# Designing a nanobody against an anti-sigma factor antagonist

The target, an anti-sigma factor antagonist from Streptosporangiaceae: MFQADLTINDGIVVIQLSGDLDASSAPSFHEILQQAAGHSPERLCLAMHNLKYISSAGVRGLVFARQKMGDDVEVIVEGANESVAETIRLTGMEHALTIRSSFSG

The starting nanobody, numbered sequentially along its chain: EVQLVESGGGLVQAGGSLRLFCAASGFTLGDFLVAWLRQAPGKRREWVALILDEGFTKYADSVKDRFTISRDNAKNTVSLQMNSLKPEDTAIYFCARRQSRSPALWGQGTQVTVSS

Folding the sequences together gives this model.
């Protein structure tokens, strides 16, 4: 159900997230965030185009991502659906993250 | 029927304190993340504080060390203790809960007015 796929593009690490980010998947998210930090990126993009749901455990994962990357790394959330985006906004993370829509058309 | 109702707002002098309550009916608030947000007239809604169902808390920089969010599951409430209030804290304060795929549930808001 949950998948997280890491790719690297010119100083940007992209993590493609799909499925549900919840208590059962949060450890996998933590692990891939540690891998992303190991590449010392300038920017981390959390691509959420296929992410259906985020729970409180997932919110903790986003807090961890912000902390792990440090102040010098831009953390981007891209393509979150309205449900996920609303949850992120209610957590106050929109000031610590760059939030982008994936709308085209 | 599920509802959130804010209470505890009012008029207070700068430097004073207020305690806001977010009370839930029709569901168990302890299963949800809960946020406080505020909105002054003519301004965008501003996030204030968060409490997760497992107890983690987070605050906006503008209220850090002055406000405390806490949960009372026996009373099915979340509260916001606001100390050292400033005129810029004047706003309507809303609580919201969120979890799962359902839309956020918002209360109607409670007015806080801080005078000099």
């Amino acid at each position: 159900m949950f998948q997280a796929d890491l790719t690297i593009n010119d100083g940007i690490v992209v993590i493609q997230l799909s499925g549900d980010l919840d208590a059962s998947s949060a450890p996998s998210f933590h692990e891939i965030l540690q891998q992303a930090a190991g590449h010392s990126p300038e920017r981390l993009c959390l691509a959420m185009h296929n992410l259906k749901y985020i729970s409180s455990a997932g919110v903790r994962g986003l807090v961890f991502a912000r902390q792990k990357m440090g102040d010098d790394v831009e953390v981007i959330v891209e393509g979150a659906n309205e449900s996920v985006a609303e949850t992120i906004r209610l957590t106050g993370m929109e000031h610590a993250l760059t939030i982008r829509s994936s709308f085209s058309g | 029927e599920v509802q959130l109702v804010e209470s505890g707002g009012g008029l207070v002098q700068a430097g004073g304190s207020l305690r806001l309550f977010c009370a839930a009916s029709g569901f168990t608030l302890g299963d949800f993340l809960v946020a406080w947000l505020r909105q002054a007239p003519g301004k965008r809604r501003e996030w204030v504080a968060l409490i997760l169902d497992e107890g983690f808390t987070k605050y906006a920089d503008s209220v850090k060390d002055r406000f405390t969010i806490s949960r009372d599951n026996a009373k099915n409430t979340v509260s916001l203790q606001m100390n050292s209030l400033k005129p810029e804290d004047t706003a309507i304060y809303f609580c919201a809960r969120r979890q799962s795929r359902s839309p956020a549930l918002w209360g109607q808001g409670t007015q806080v007015t801080v005078s000099s």

None of these binders has been made or tested, so all structures and effects on binding are predictions.

## What happens with isoleucine in place of Leu52, arginine in place of Phe56 and alanine in place of Arg98?

Affinity is expected to fall sharply from the starting design, which remains the incumbent. In CDR3, Arg98 bonds to target Ser83, Glu86 and Thr87, whereas alanine merely rests against Thr87. In CDR2, Ile52 loses target Ser56 and Val59, and Arg56 gives up target Val63 while bringing a positive charge near target Arg60. Any of these could contribute.

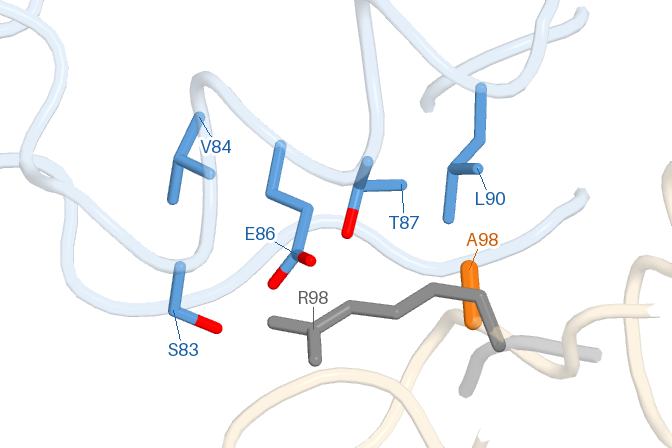
Alanine in place of Arg98 near target Ser83, Glu86 and Thr87, with the old side chain gray, the new one orange and target residues blue. These views use one predicted model apiece and draw its polar contacts as dashes; a bond that most other predictions lack is treated as absent in the text.

## How does the binder fare with aspartate in place of Glu54 and glutamine in place of Arg98?

This pair is expected to enhance affinity and becomes the incumbent. The shorter Asp54 in CDR2 keeps the salt bridge to target Arg60. Gln98 gives up its own salt bridge but hydrogen-bonds to target Glu86 and Thr87, and the backbone of binder Ala104 now bonds to Glu86 too. A neutral polar side chain appears sufficient at position 98.

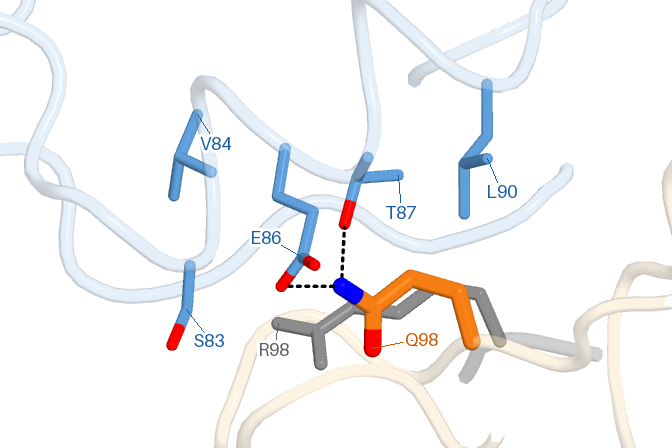
Glutamine in place of Arg98, with target Ser83, Glu86, Thr87 and Leu90.

## What follows from tyrosine in place of Lys58, arginine in place of Gln98 and glutamate in place of Ala104?

The round is expected to reduce affinity greatly, and the incumbent stays. No reliable binding pose emerges, so the new contacts are unknown. Lys58 in CDR2 only grazes the target, and Arg98 was accommodated at the start. One suspect is Glu104, which puts a negative charge where the CDR3 alanine lies against target Glu86.

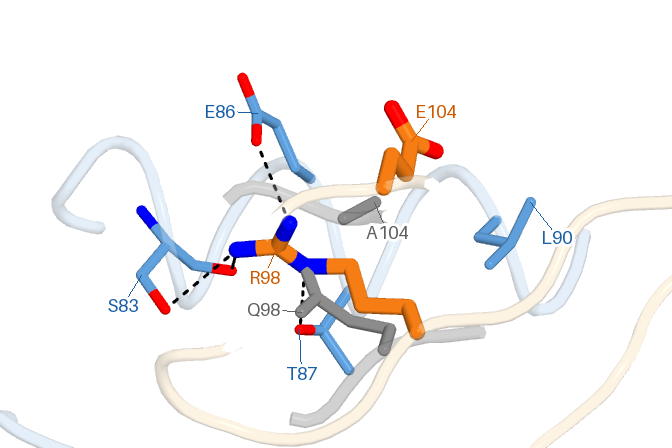
Arginine in place of Gln98 and glutamate in place of Ala104, with target Ser83, Glu86, Thr87 and Leu90.

## What about arginine in place of Lys58, lysine in place of Ser100 and tyrosine in place of Arg101?

Enhanced affinity is expected, and all three mutations carry forward. Arg58 reaches the backbone of target Thr91 with a hydrogen bond. In CDR3, Lys100 takes over Arg101's salt bridge to target Asp20, while Gln98 replaces Ser100 in bonding to the backbone of target Ile54. Tyr101 hydrogen-bonds to Asp20 and lies against target Lys52 and Tyr53, so the loop seems to gain ring packing without sacrificing its charge pairing.

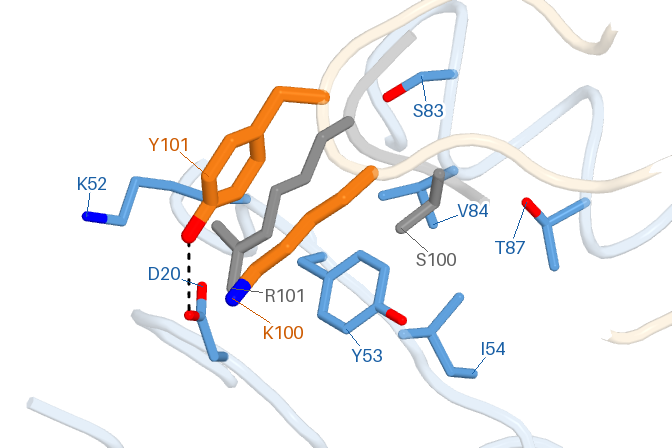
Lysine in place of Ser100 and tyrosine in place of Arg101, with target Asp20, Lys52, Tyr53 and Ile54.

## Where do isoleucine in place of Leu50, arginine in place of Leu52 and leucine in place of Gln98 lead?

They are expected to reduce affinity severely, so the incumbent holds. The variant has no dependable pose, leaving only the old contacts as clues. Leu50 in CDR2 sits against target Thr91 and Leu52 against target Arg60, which might repel an arginine. Leucine also cannot make Gln98's side-chain hydrogen bonds.

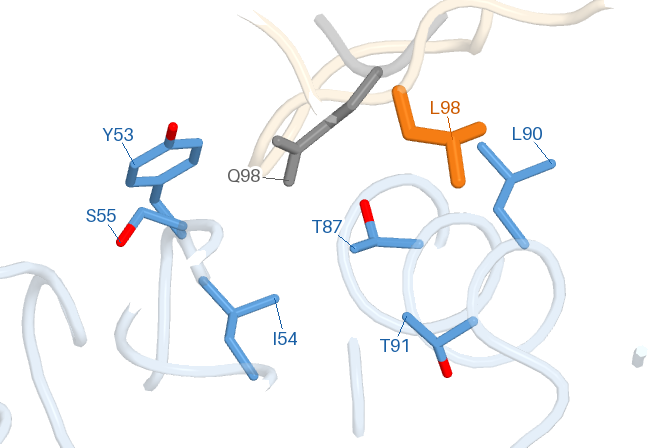
Leucine in place of Gln98, overlaid on the earlier design's pose, with target Ile54, Thr87 and Leu90.

## What comes of asparagine in place of Leu50, arginine in place of Tyr101 and valine in place of Ala104?

A large reduction in affinity is expected, and none is kept. Asn50 still meets target Thr91, but with a polar group. Arg101 forms a salt bridge to target Asp20 yet loses the ring's packing on target Lys52 and Tyr53. Val104 touches target Glu86 and Leu90 without alanine's backbone hydrogen bond. The new charge pair apparently cannot offset the losses.

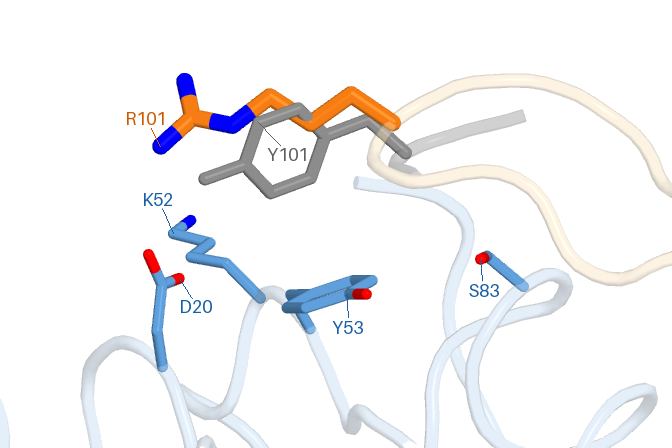
Arginine in place of Tyr101, with target Asp20, Lys52 and Tyr53.

## What is the effect of tyrosine in place of Phe56, proline in place of Lys100 and threonine in place of Pro103?

Affinity is expected to stay about the same, and the incumbent is retained. Tyr56 covers target Arg60 and Val63 as phenylalanine does. Pro100 keeps contact with target Tyr53 but cannot pair with target Asp20. In CDR3, Thr103 reaches target Glu82, whereas Pro103 only brushes Glu86. Gains and losses may cancel.

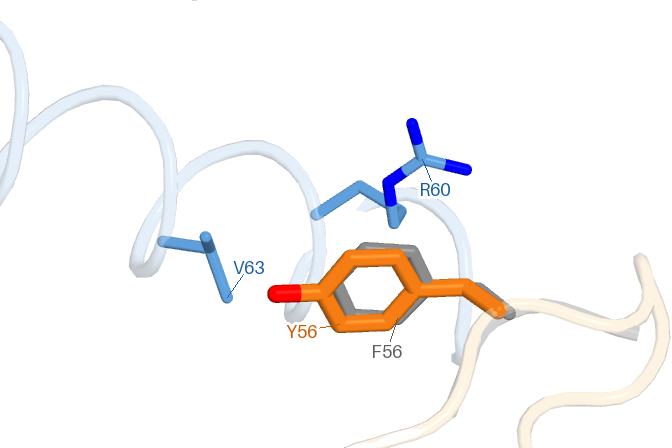
Tyrosine in place of Phe56, with target Arg60 and Val63.

## How do tyrosine in place of Asp53, glutamine in place of Phe56 and threonine in place of Tyr101 play out?

Together they are expected to reduce affinity substantially, leaving the incumbent unchanged. The new CDR2 tyrosine still bonds to target Ser56, now through its own backbone. However, Gln56 scarcely reaches target Arg60 and Val63, and Thr101 has no lasting contact where tyrosine covered target Asp20, Lys52 and Tyr53. Losing the aromatic rings is a plausible cause.

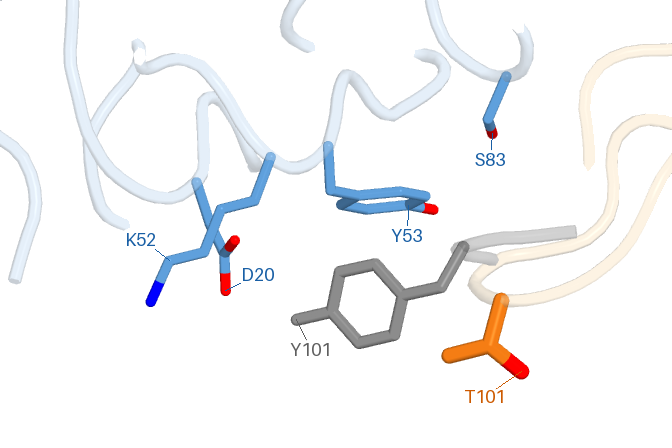
Threonine in place of Tyr101, with target Asp20, Lys52 and Tyr53.

## What happens with tyrosine in place of Phe56, lysine in place of Ser102 and threonine in place of Pro103?

This combination is expected to enhance affinity and takes over as the incumbent. Tyr56 preserves the ring contacts, and Thr103 lies against target Glu82 and Glu86. Lys102 in CDR3, like serine, hardly meets target Ser83. The earlier round with Tyr56 and Thr103 had Pro100 and Ser102, so the difference points to keeping Lys100, adding Lys102, or both.

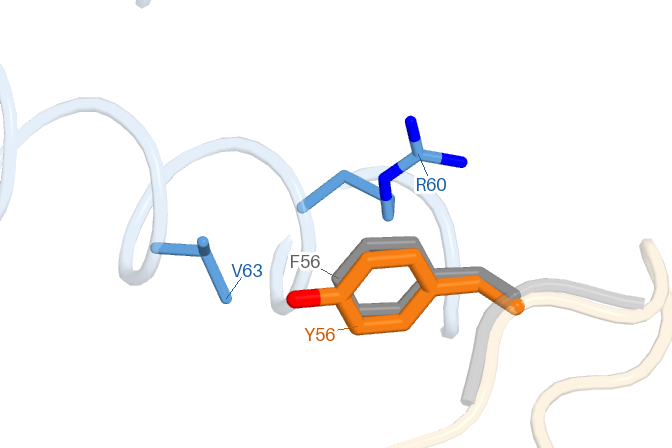
Tyrosine in place of Phe56, beside target Arg60 and Val63.

## What results from isoleucine in place of Leu33, glutamate in place of Leu52 and proline in place of Asp53?

Reduced affinity is expected, so the incumbent stands. In CDR1, Ile33 meets target Ser56 and Thr91 instead of Leu90. Glu52 gains a salt bridge to target Arg60 but loses target Val59, and Pro53 forfeits the hydrogen bond to target Ser56. With binder Asp54 already pairing with Arg60, another acid may add little.

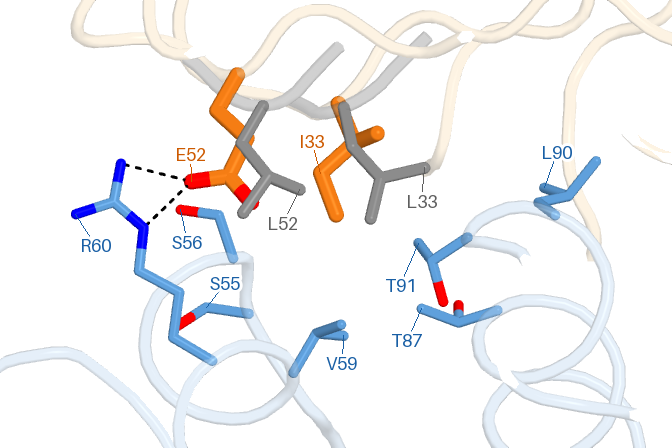
Isoleucine in place of Leu33 and glutamate in place of Leu52, with target Ser56, Val59, Arg60, Leu90 and Thr91.

## What about glutamine in place of Leu50, isoleucine in place of Gln98 and asparagine in place of Thr103?

Affinity is expected to drop steeply, and the incumbent remains. Asn103 adds a hydrogen bond to target Glu82, but Ile98 trades the bond to the backbone of target Ile54 for packing on target Ser55 and Thr87. Gln50 still touches target Thr91, while binder Leu33 leaves target Leu90. Swapping polar and nonpolar character at positions 50 and 98 may unsettle the fit.

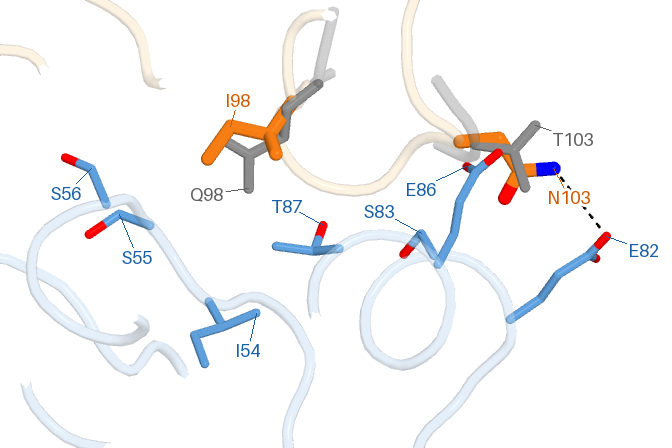
Isoleucine in place of Gln98 and asparagine in place of Thr103, with target Ile54, Ser55, Glu82 and Thr87.

## What follows from tyrosine in place of Ala96, methionine in place of Tyr101 and lysine in place of Thr103?

These mutations are expected to reduce affinity greatly and are set aside. Met101 and Lys103 hold none of their predecessors' contacts steadily. Tyr96, at the base of CDR3, touches target Leu90 as alanine does, but binder Leu33, Ala35 and framework Trp47 each lose an interaction with that leucine. The large ring may crowd them out.

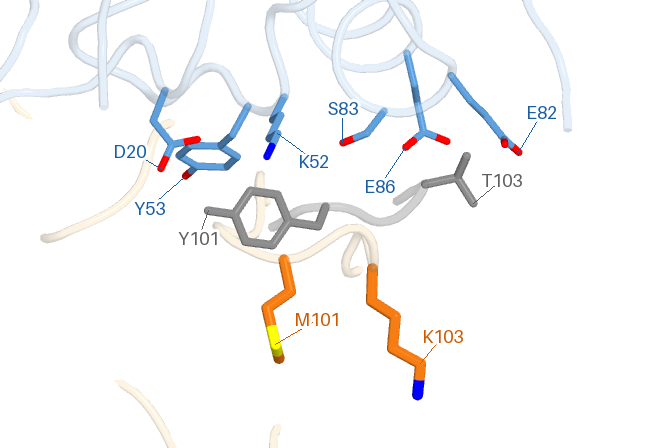
Methionine in place of Tyr101 and lysine in place of Thr103, with target Asp20, Tyr53, Glu82 and Glu86.

## Where do isoleucine in place of Leu33, tyrosine in place of Leu52 and isoleucine in place of Tyr101 lead?

Much weaker affinity is expected, and the incumbent continues. With no trustworthy pose, the cause is uncertain. The mutations alter contacts at once around target Leu90, Val59 and Asp20, and Ile101 has neither the ring nor the hydroxyl that tyrosine offers.

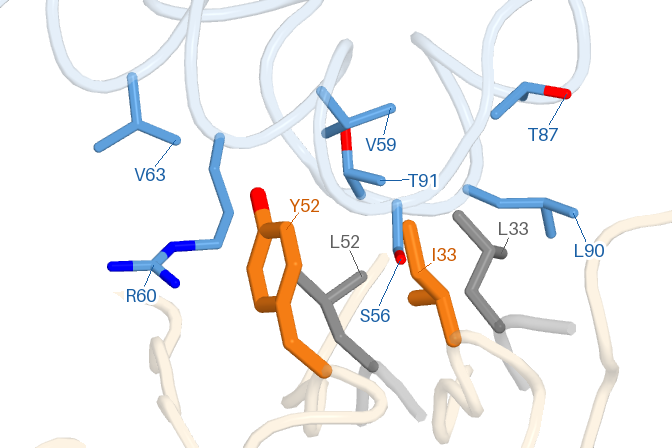
Isoleucine in place of Leu33 and tyrosine in place of Leu52, with target Ser56, Val59, Arg60 and Leu90.

## How does the binder fare with isoleucine in place of Ala35, serine in place of Leu50 and lysine in place of Thr103?

The round is expected to reduce affinity heavily and is not carried forward. Lys103 now forms a salt bridge to target Glu82, but little Ser50 nearly loses target Thr91. Ile35 in CDR1 keeps touching target Leu90 while binder Leu33 and Ala96 lose it. Disturbed central packing probably outweighs the added charge pair.

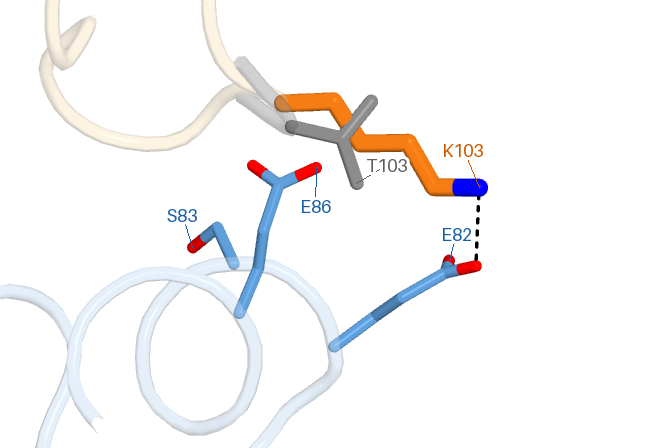
Lysine in place of Thr103, with target Glu82, Ser83 and Glu86.

## What comes of phenylalanine in place of Leu33 and asparagine in place of Ala104?

A large loss of affinity is expected, so the incumbent stays. Phe33 spreads beyond target Leu90 to Ser56, Val59, Thr87 and Thr91, and Asn104 adds a hydrogen bond to Thr87. Meanwhile, binder Trp47 loses its packing against target Leu90, and binder Leu52 and Thr103 also shed contacts. The extra bulk may displace neighbors, though the contacts do not clearly explain such a drop.

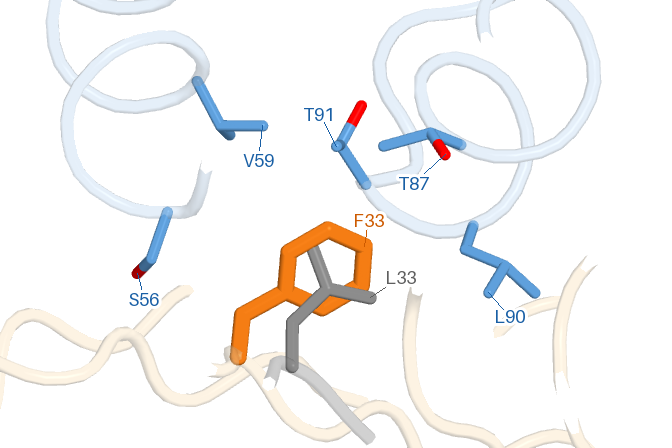
Phenylalanine in place of Leu33, with target Ser56, Val59, Thr87, Leu90 and Thr91.

## What is the effect of glycine in place of Asp54, phenylalanine in place of Tyr56 and tryptophan in place of Tyr101?

They are expected to reduce affinity, and the incumbent holds. Trp101 reproduces tyrosine's contacts, but Gly54 loses the salt bridge to target Arg60 and Phe56 retains only target Val63. Binder Lys100 also stops pairing with target Asp20, and binder Asp53 no longer bonds to target Ser56. These lost polar links are a likely explanation.

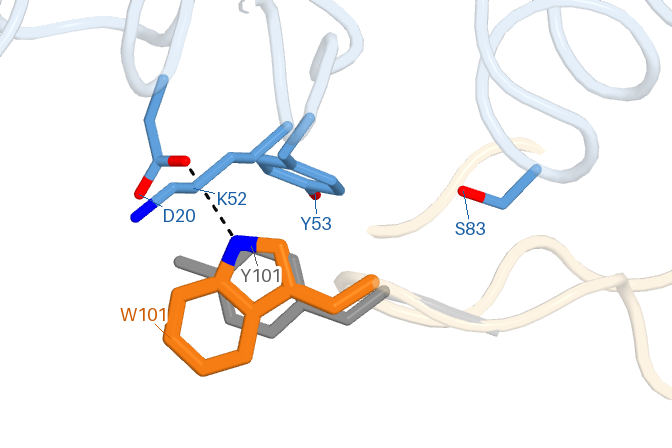
Tryptophan in place of Tyr101, with target Asp20, Lys52 and Tyr53.

## Which design comes out best?

The round nine design, which carries Asp54, Tyr56, Arg58, Gln98, Lys100, Tyr101, Lys102 and Thr103, is expected to have far higher affinity than the start, and its interface is predicted with confidence.

Its sequence: EVQLVESGGGLVQAGGSLRLFCAASGFTLGDFLVAWLRQAPGKRREWVALILDDGYTRYADSVKDRFTISRDNAKNTVSLQMNSLKPEDTAIYFCARQQKYKTALWGQGTQVTVSS

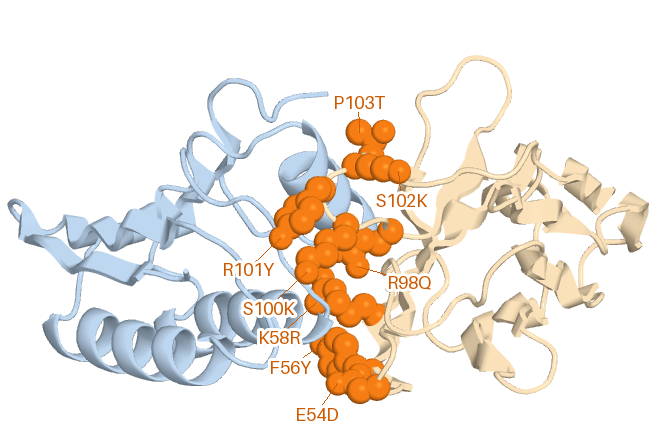
The final complex, with the target pale blue, the binder pale orange and side chains that differ from the start as orange spheres.

## What does this target want from a binder?

The predictions favor a snug nonpolar pocket around target Leu90 and Thr91, built from binder Leu33, Ala35, Leu37, Trp47, Leu50, Ala96 and Trp106, with Arg58 bonding to the target backbone. Around target Val59, Arg60 and Val63, they favor leucine at binder position 52, an acid at 54 and an aromatic ring at 56, while Asp53 bonds to target Ser56.

In CDR3, they favor glutamine at 98 for hydrogen bonding, and Lys100 with Tyr101 facing target Asp20 and Tyr53. Thr103 and a small Ala104 suit target Glu82 and Glu86.

Because mutations always come in groups, individual preferences are inferences. Still, the predictions argue against replacing Leu50 or Leu52, adding bulk around target Leu90, removing the ring at 101, placing like charges together, or giving up established packing for an extra salt bridge.